User: The target is a methylated-DNA--[protein]-cysteine S-methyltransferase from Photobacterium: MYYDLINTELGLIYLQADDQGLKLITIASDGYQPPPCWIHHPEKLQEYTLQLKQYLSGQRQQFSLRLAPDGTAFQHQVWQAIQAIPYGETRTSQQLAAQLGNKQAHQAVALAKNVNPIPILIPCHRVICQNPRISCRFGLDLINLLRALEKGHIPPKLRPL

The starting design is a 63-residue minibinder: SEEEREKQELLDELEDMGNEQIREGKPKFEAFDFVAQELIKNPDKYENDSEDELEELIARLRQ

In silico complex, binder last:
């Protein structure tokens, strides 16, 4: 398992990948440490960190990256529907549930969204929940900043490591 | 109220189902999906007007 990180005004963002693709993004809280068995490998993560930096700077609106998150068939269906939400647009969990063919499944959709292992690249910040706290697994500040970025507001600053 | 009590009991039931999956050694994403499938199977039973109960369930399962 390989990782790299970027330093942002939002904190340290860790990216974890294997030969299948990116598996995890972690927005680090105080005291977070990656597992000791992960190998720091900037070269293997280079395209992921490059595109993420371009997105956070407002220079990139779409990603061309291989993602390999662990999940069930239902979770993958939800995450694929989230990935289809265009940059700068939003959808409700009811709209996503209807898109998946079951309008009554909006609570199940919200559960699947909340376990998204790859925030930003699977853009769960583009999903609006009736209760905004459901949307803030990663913190309401991050969600609001990403939505503002996509509407053309000033991007977050990147920081040196 | 009686309605709020009944909703809380249903949330406790869903949380217990998710926690049982975790006690069996399953990863959290599978426990969340097990609960999600129960919601899908029983839409009338778990139907409600707000997502406040769902927020609480999510918070409890993440513990």
């Amino acid at each position: 398992m390989y990782y790299d990180l970027i330093n942002t005004e939002l904190g340290l963002i860790y990216l974890q990948a294997d030969d299948q693709g990116l598996k995890l993004i972690t927005i680090a809280s105080d005291g977070y440490q990656p597992p000791p068995c992960w190998i720091h490998h900037p070269e293997k993560l280079q395209e992921y960190t490059l595109q993420l930096k371009q997105y956070l700077s407002g220079q990139r609106q779409q990603f061309s990256l291989r993602l390999a998150p662990d999940g069930t068939a239902f979770q993958h269906q939800v995450w694929q529907a989230i990935q289809a939400i265009p940059y700068g647009e939003t959808r409700t969990s009811q709209q996503l549930a209807a898109q998946l063919g079951n309008k009554q499944a909006h609570q199940a959709v919200a559960l699947a969204k909340n376990v998204n292992p790859i925030p930003i690249l699977i853009p769960c910040h583009r999903v609006i929940c009736q209760n905004p706290r459901i949307s803030c697994r990663f913190g309401l500040d991050l969600i609001n900043l990403l939505r503002a970025l996509e509407k053309g507001h000033i991007p977050p600053k990147l920081r040196p490591l | 109220s009686e309605e709020e009590r009944e909703k809380q009991e249903l949330l406790d039931e869903l949380e217990d189902m998710g926690n049982e999956q975790i006690r069996e050694g399953k990863p959290k994403f599978e426990a969340f999906d097990f609960v999600a499938q129960e919601l899908i199977k029983n839409p009338d039973k778990y139907e409600n007007d707000s997502e406040d109960e769902l927020e609480e369930l999510i918070a409890r399962l993440r513990q």

Where do they meet?

Advisor: The binder's second and third helices lie across a mostly helical site, running from target T72 and F74, past Q107, A108 and L111, to N114 and a loop carrying N131 and I134. Every residue numbered 70 or above here is the target's, and the rest are the binder's. All structures and binding outcomes are computed, not measured. Each variant is compared with the parent sequence, the best design up to that point.

User: Y46, in the loop between those helices, only grazes Q107. What does Y46→F do?

Advisor: Computed binding goes down sharply. F46 packs against Q107 and forms a backbone hydrogen bond with it, while E55 loses its packing on N131 and I58 on I134. These shifts don't clearly explain so large a drop.

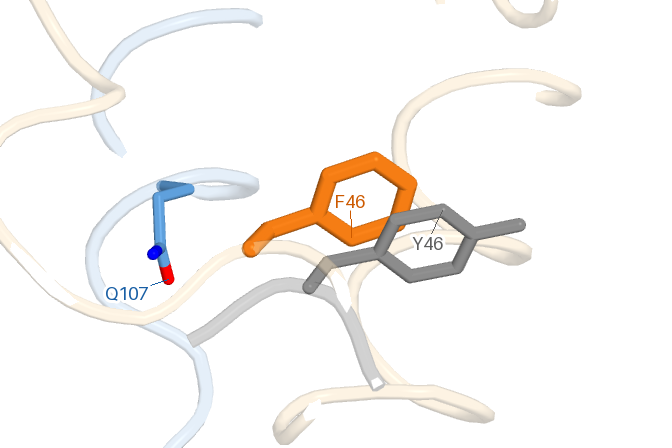
Y46→F beside target Q107, with the old side chain gray, the new one orange and target residues blue. Here and below, any dashes link polar atoms that lie close in one sampled model; the text counts only contacts that most of the models share.

User: What about F32→Q, Y46→I and E55→Q? F32 rests on L111 and V115, Y46 brushes Q107, and E55 hydrogen-bonds to N131, forms a salt bridge with R133 and touches I134.

Advisor: This variant is predicted to bind far worse, and its position on the target is uncertain. Putting a polar amide against hydrophobic residues at position 32 may hurt, but no change is isolated.

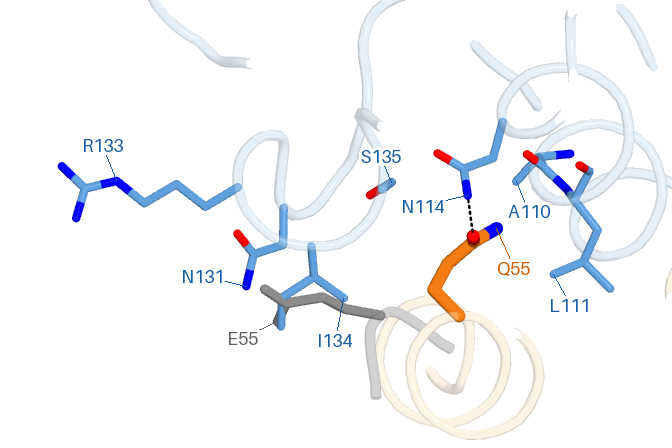
E55→Q near target N114, N131, R133 and I134.

User: I40, on the second helix, sits against F74, A105 and A108. How does I40→T fare?

Advisor: It comes out far behind in the prediction, with no reliable bound arrangement. Threonine is smaller and more polar, so it probably fills this hydrophobic patch poorly.

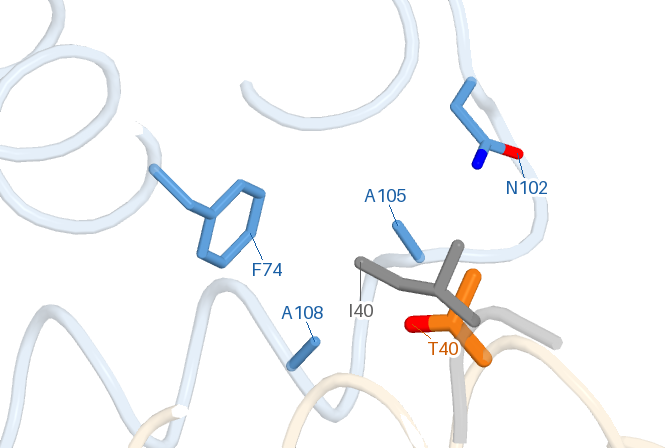
I40→T among target F74, A105 and A108.

User: And F29→L, D33→E and L54→V? F29 lies along D70, G71, T72 and Q75, D33 hydrogen-bonds to T72, and L54 touches Q107, L111 and I134.

Advisor: Predicted affinity is much lower, and the complex is too uncertain to read contacts from. Shrinking the hydrophobic side chains or lengthening the acid could each spoil the fit.

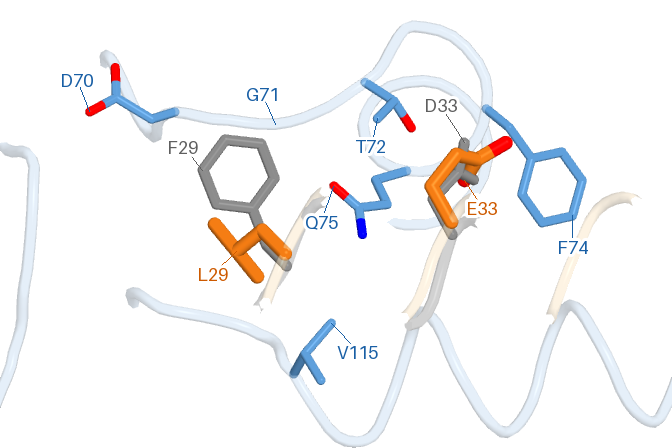
F29→L and D33→E near target D70, G71, T72 and Q75.

User: D52, in the third helix, hydrogen-bonds to N131. What happens with D52→P?

Advisor: Computed binding goes down. P52 merely skims I134, and E51, E55 and I58 also lose contacts with that target loop. Proline lacks a backbone NH and may distort the helix.

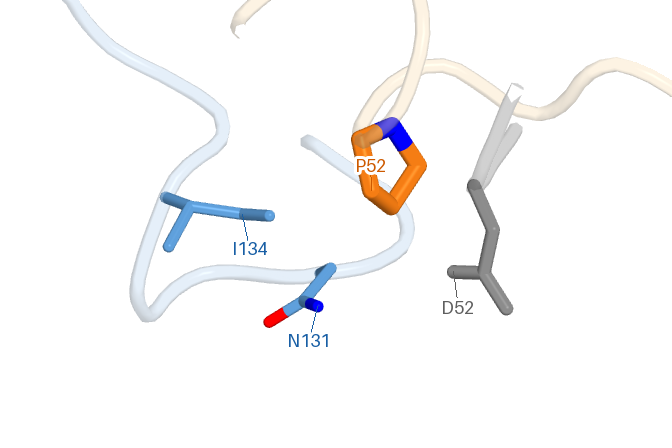
D52→P beside target N131 and I134.

User: How about L10→Q, V35→I and E55→Q? L10, in the first helix, has no lasting target contact, V35 touches L111, and E55 engages N131, R133 and I134.

Advisor: This variant comes out ahead in the prediction and becomes the parent sequence. Q10 stays off the target, I35 keeps L111, and Q55 moves to N114 and S135. Y46 and D49 gain backbone hydrogen bonds with Q107, and E51 bonds to S93, although F32 and A36 leave L111. The larger isoleucine or neutral glutamine may let the binder settle differently, but the credit can't be divided.

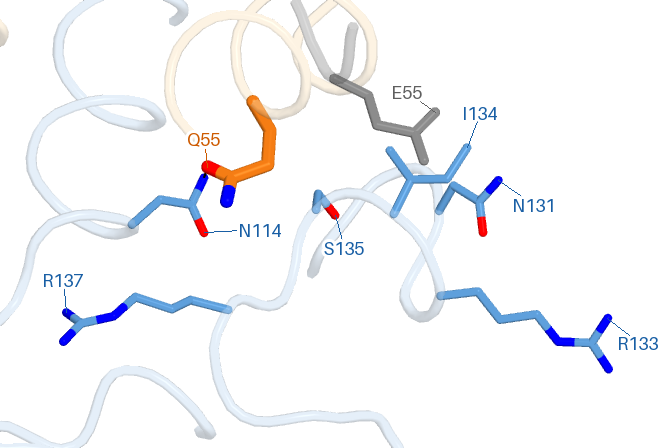
E55→Q near target N114, N131, R133 and S135.

User: What of N42→H, E47→K and I58→V? Loop residue N42 makes no regular contact, E47 grazes Q107, and I58 leans on L111.

Advisor: Predicted affinity is about the same, so the parent sequence stays. H42 and K47 have no stable contacts, and V58 still reaches L111, which may explain the tolerance.

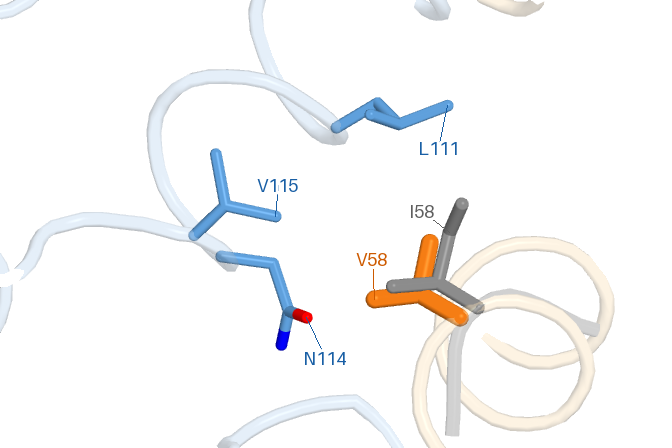
I58→V near target L111, N114 and V115.

User: Take F29→S, Y46→S and I58→M. F29 covers D70, G71 and T72, Y46 has its backbone bond with Q107, and I58 touches L111.

Advisor: The variant is predicted to bind much worse. S29 keeps a backbone bond with Q75 but loses the packing, S46 lets go of Q107, and M58 touches L111 and N114. Losing the aromatic rings plausibly outweighs methionine's extra reach.

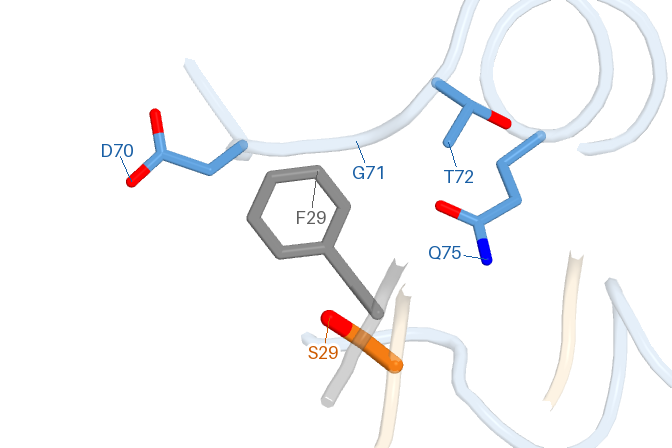
F29→S beside target D70, G71, T72 and Q75.

User: And E30→V, A36→E and D52→F? E30 is off the interface, A36 nestles against F74 and A108, and D52 bonds to N131's backbone.

Advisor: Computed binding drops a long way. V30 stays clear, F52 meets I134, and E36 hydrogen-bonds to T72 and Q75, while D33 and F29 lose their bonds to those residues. Glutamate may crowd a space suited to alanine and displace its neighbors, though it isn't tested alone.

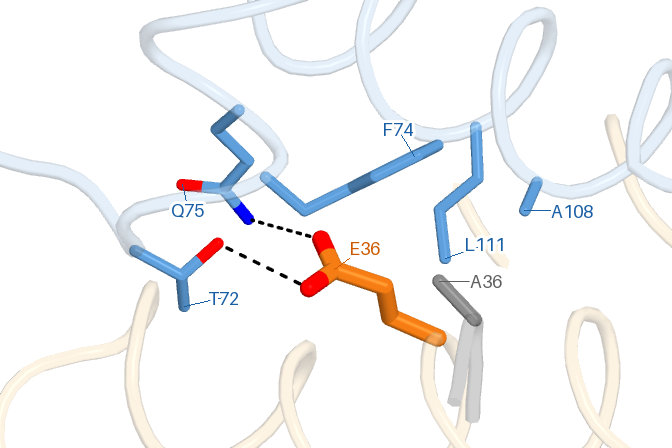
A36→E among target T72, F74, Q75 and A108.

User: What do E47→R, L54→W and Q55→E do? E47 brushes Q107, L54 rests on it, and Q55 touches N114 and S135.

Advisor: They come out behind in the prediction. R47 and W54 meet Q107 much as before, and E55 touches I134 and S135 without regaining its salt bridge. The bonds from D49 to Q107 and D52 to N131 disappear. Tryptophan's bulk or the restored charge could be responsible.

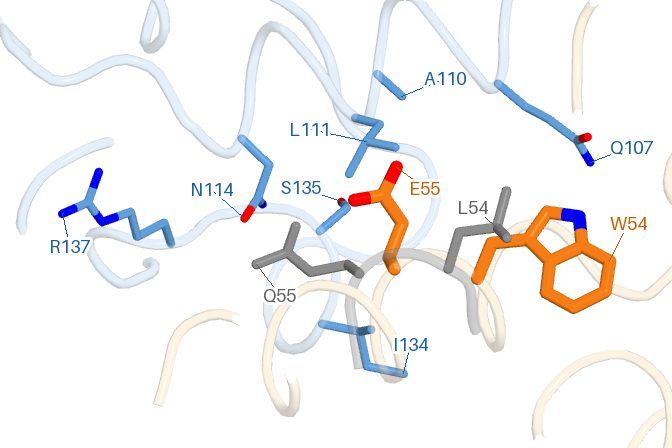
Q55→E and L54→W near target Q107, L111, N114 and I134.

User: Loop residue D49 has a backbone hydrogen bond with Q107. What about D49→L?

Advisor: Predicted affinity is higher, and L49 is carried into the parent sequence. The backbone bond remains, while D52 loses hold of N131. The contacts don't explain the gain; perhaps removing a charge from an acidic loop helps it lie against the target.

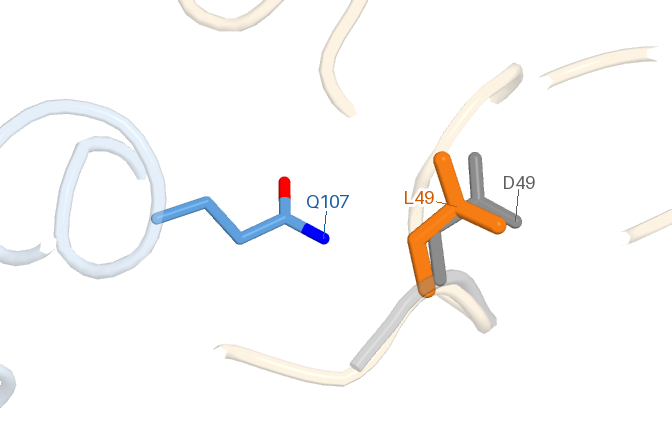
D49→L beside target Q107.

User: E56, on the third helix, lies against I134. How does E56→N compare?

Advisor: Computed binding is essentially unchanged, and E56 is kept. N56 has no persistent target contact, suggesting that this packing contributes little.

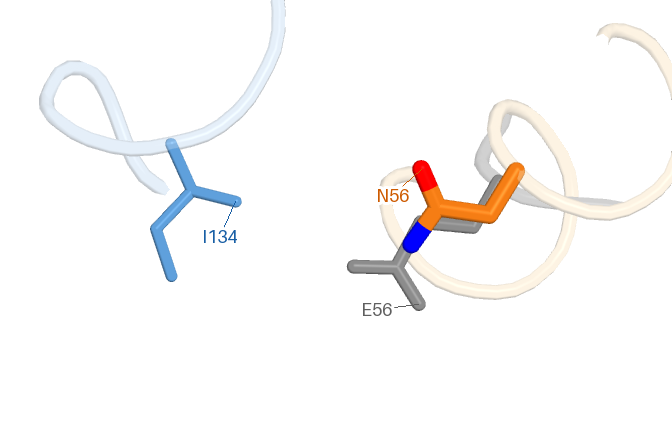
E56→N near target I134.

User: D33 touches T72 and hydrogen-bonds to it. What does D33→E do alone?

Advisor: It is predicted to bind worse. E33 keeps the bond and also reaches F74. The extra methylene may push a charged group toward that hydrophobic ring, or make the same bond costlier to hold.

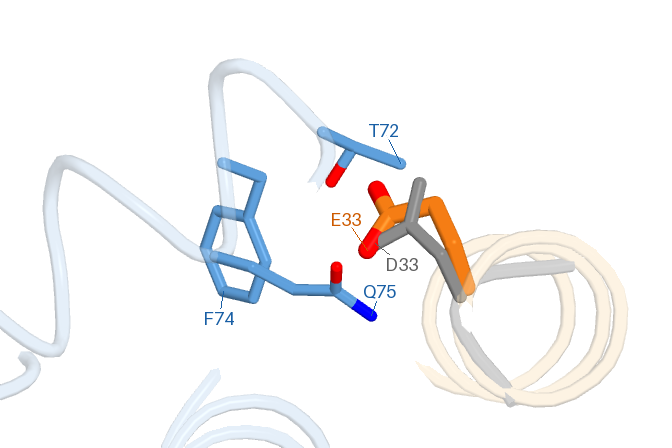
D33→E beside target T72, F74 and Q75.

User: Consider I40→T, Y46→H and L54→M. I40 fills the F74, A105 and A108 patch, Y46 bonds to Q107, and L54 contacts Q107 and L111.

Advisor: This one falls far behind in the prediction. H46 keeps the backbone bond, but T40 loses F74, and both T40 and M54 make only glancing contacts. A new salt bridge from E51 to K113 apparently can't compensate, which fits the earlier loss with I40→T alone.

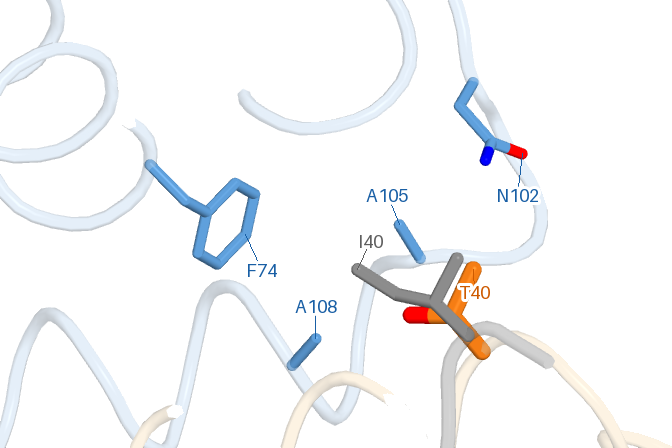
I40→T near target F74, N102, A105 and A108.

User: And D33→R, E56→D and I58→V? These residues currently contact T72, I134 and L111, respectively.

Advisor: Predicted affinity is far lower, with no trustworthy placement of the binder. Long, positive R33 is the likeliest cause, since V58 and a shorter residue at 56 are tolerated in other variants.

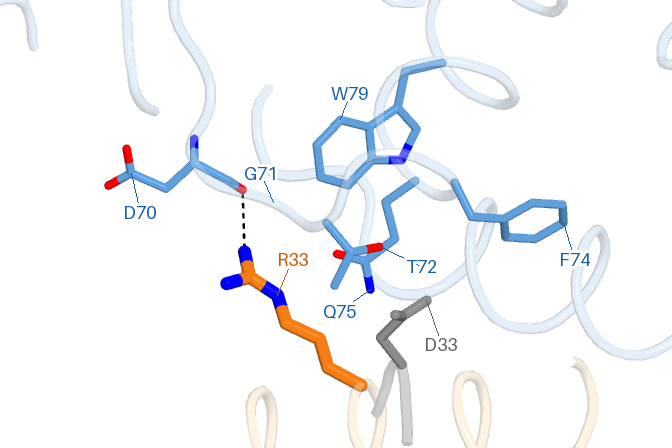
D33→R near target D70, T72, F74 and Q75.

User: What about I40→W, Y46→R and E51→L? I40 meets F74, A105 and A108, Y46 bonds to Q107, and E51 touches A110 and hydrogen-bonds to S93 and H106.

Advisor: Computed binding goes down steeply. W40 extends to L100 and N102, and R46 keeps the backbone bond. L51 touches Q107 and A110 but cannot make glutamate's hydrogen bonds. That loss, an oversized W40 or the missing tyrosine could each outweigh the added packing.

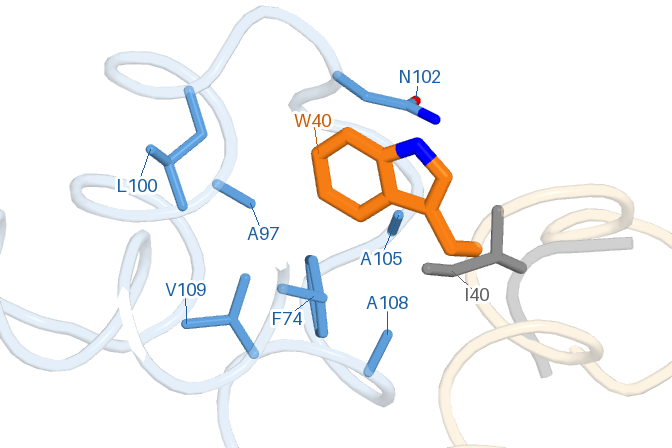
I40→W among target F74, L100, N102, A105 and A108.

User: F29 lies over D70, G71 and T72, with a backbone bond to Q75. How does F29→Y fare?

Advisor: It comes out level in the prediction, so F29 stays. Y29 makes the same contacts, suggesting that the ring does the packing and the hydroxyl adds little.

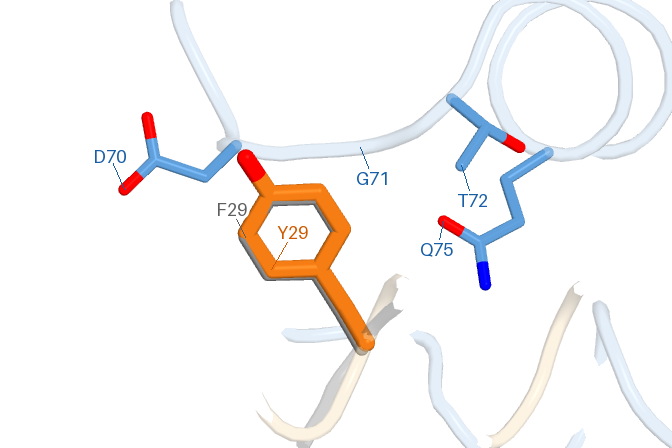
F29→Y beside target D70, G71, T72 and Q75.

User: Which design is best overall?

Advisor: The one carrying L10→Q, V35→I, D49→L and E55→Q, which has a confidently modelled interface and is predicted to bind far better than the start: SEEEREKQEQLDELEDMGNEQIREGKPKFEAFDFIAQELIKNPDKYENLSEDELQELIARLRQ

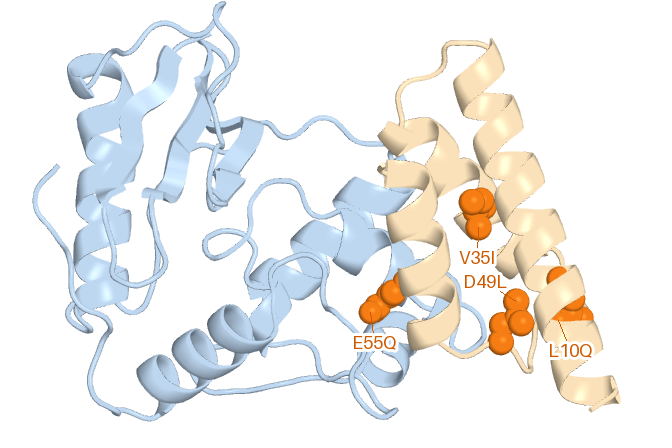
The final complex, with the target pale blue, the binder pale orange and the changed side chains as orange spheres.

User: So what does this target want from a binder?

Advisor: Along the second helix, the predictions favor an aromatic ring at 29 over target D70 to T72, a short aspartate at 33 bonding to T72, and isoleucine at 40 against F74, A105 and A108. In the loop, they favor tyrosine at 46 and leucine over aspartate at 49, both forming backbone bonds with Q107.

Less certain, because they only change in combination, are F32 against V115, small A36 against A108, and medium-sized aliphatic residues at 35, 54 and 58 around L111. The same goes for E51 bonding to S93 and H106, and neutral Q55 beside N114. L39 on Q107, P43 on Q104 and R62 on N114 also contribute contacts but are never varied.

The predictions argue against threonine at 40, a longer side chain at 33, phenylalanine at 46 and proline at 52. Extra contacts alone are a poor guide, since several variants gain them and still come out behind.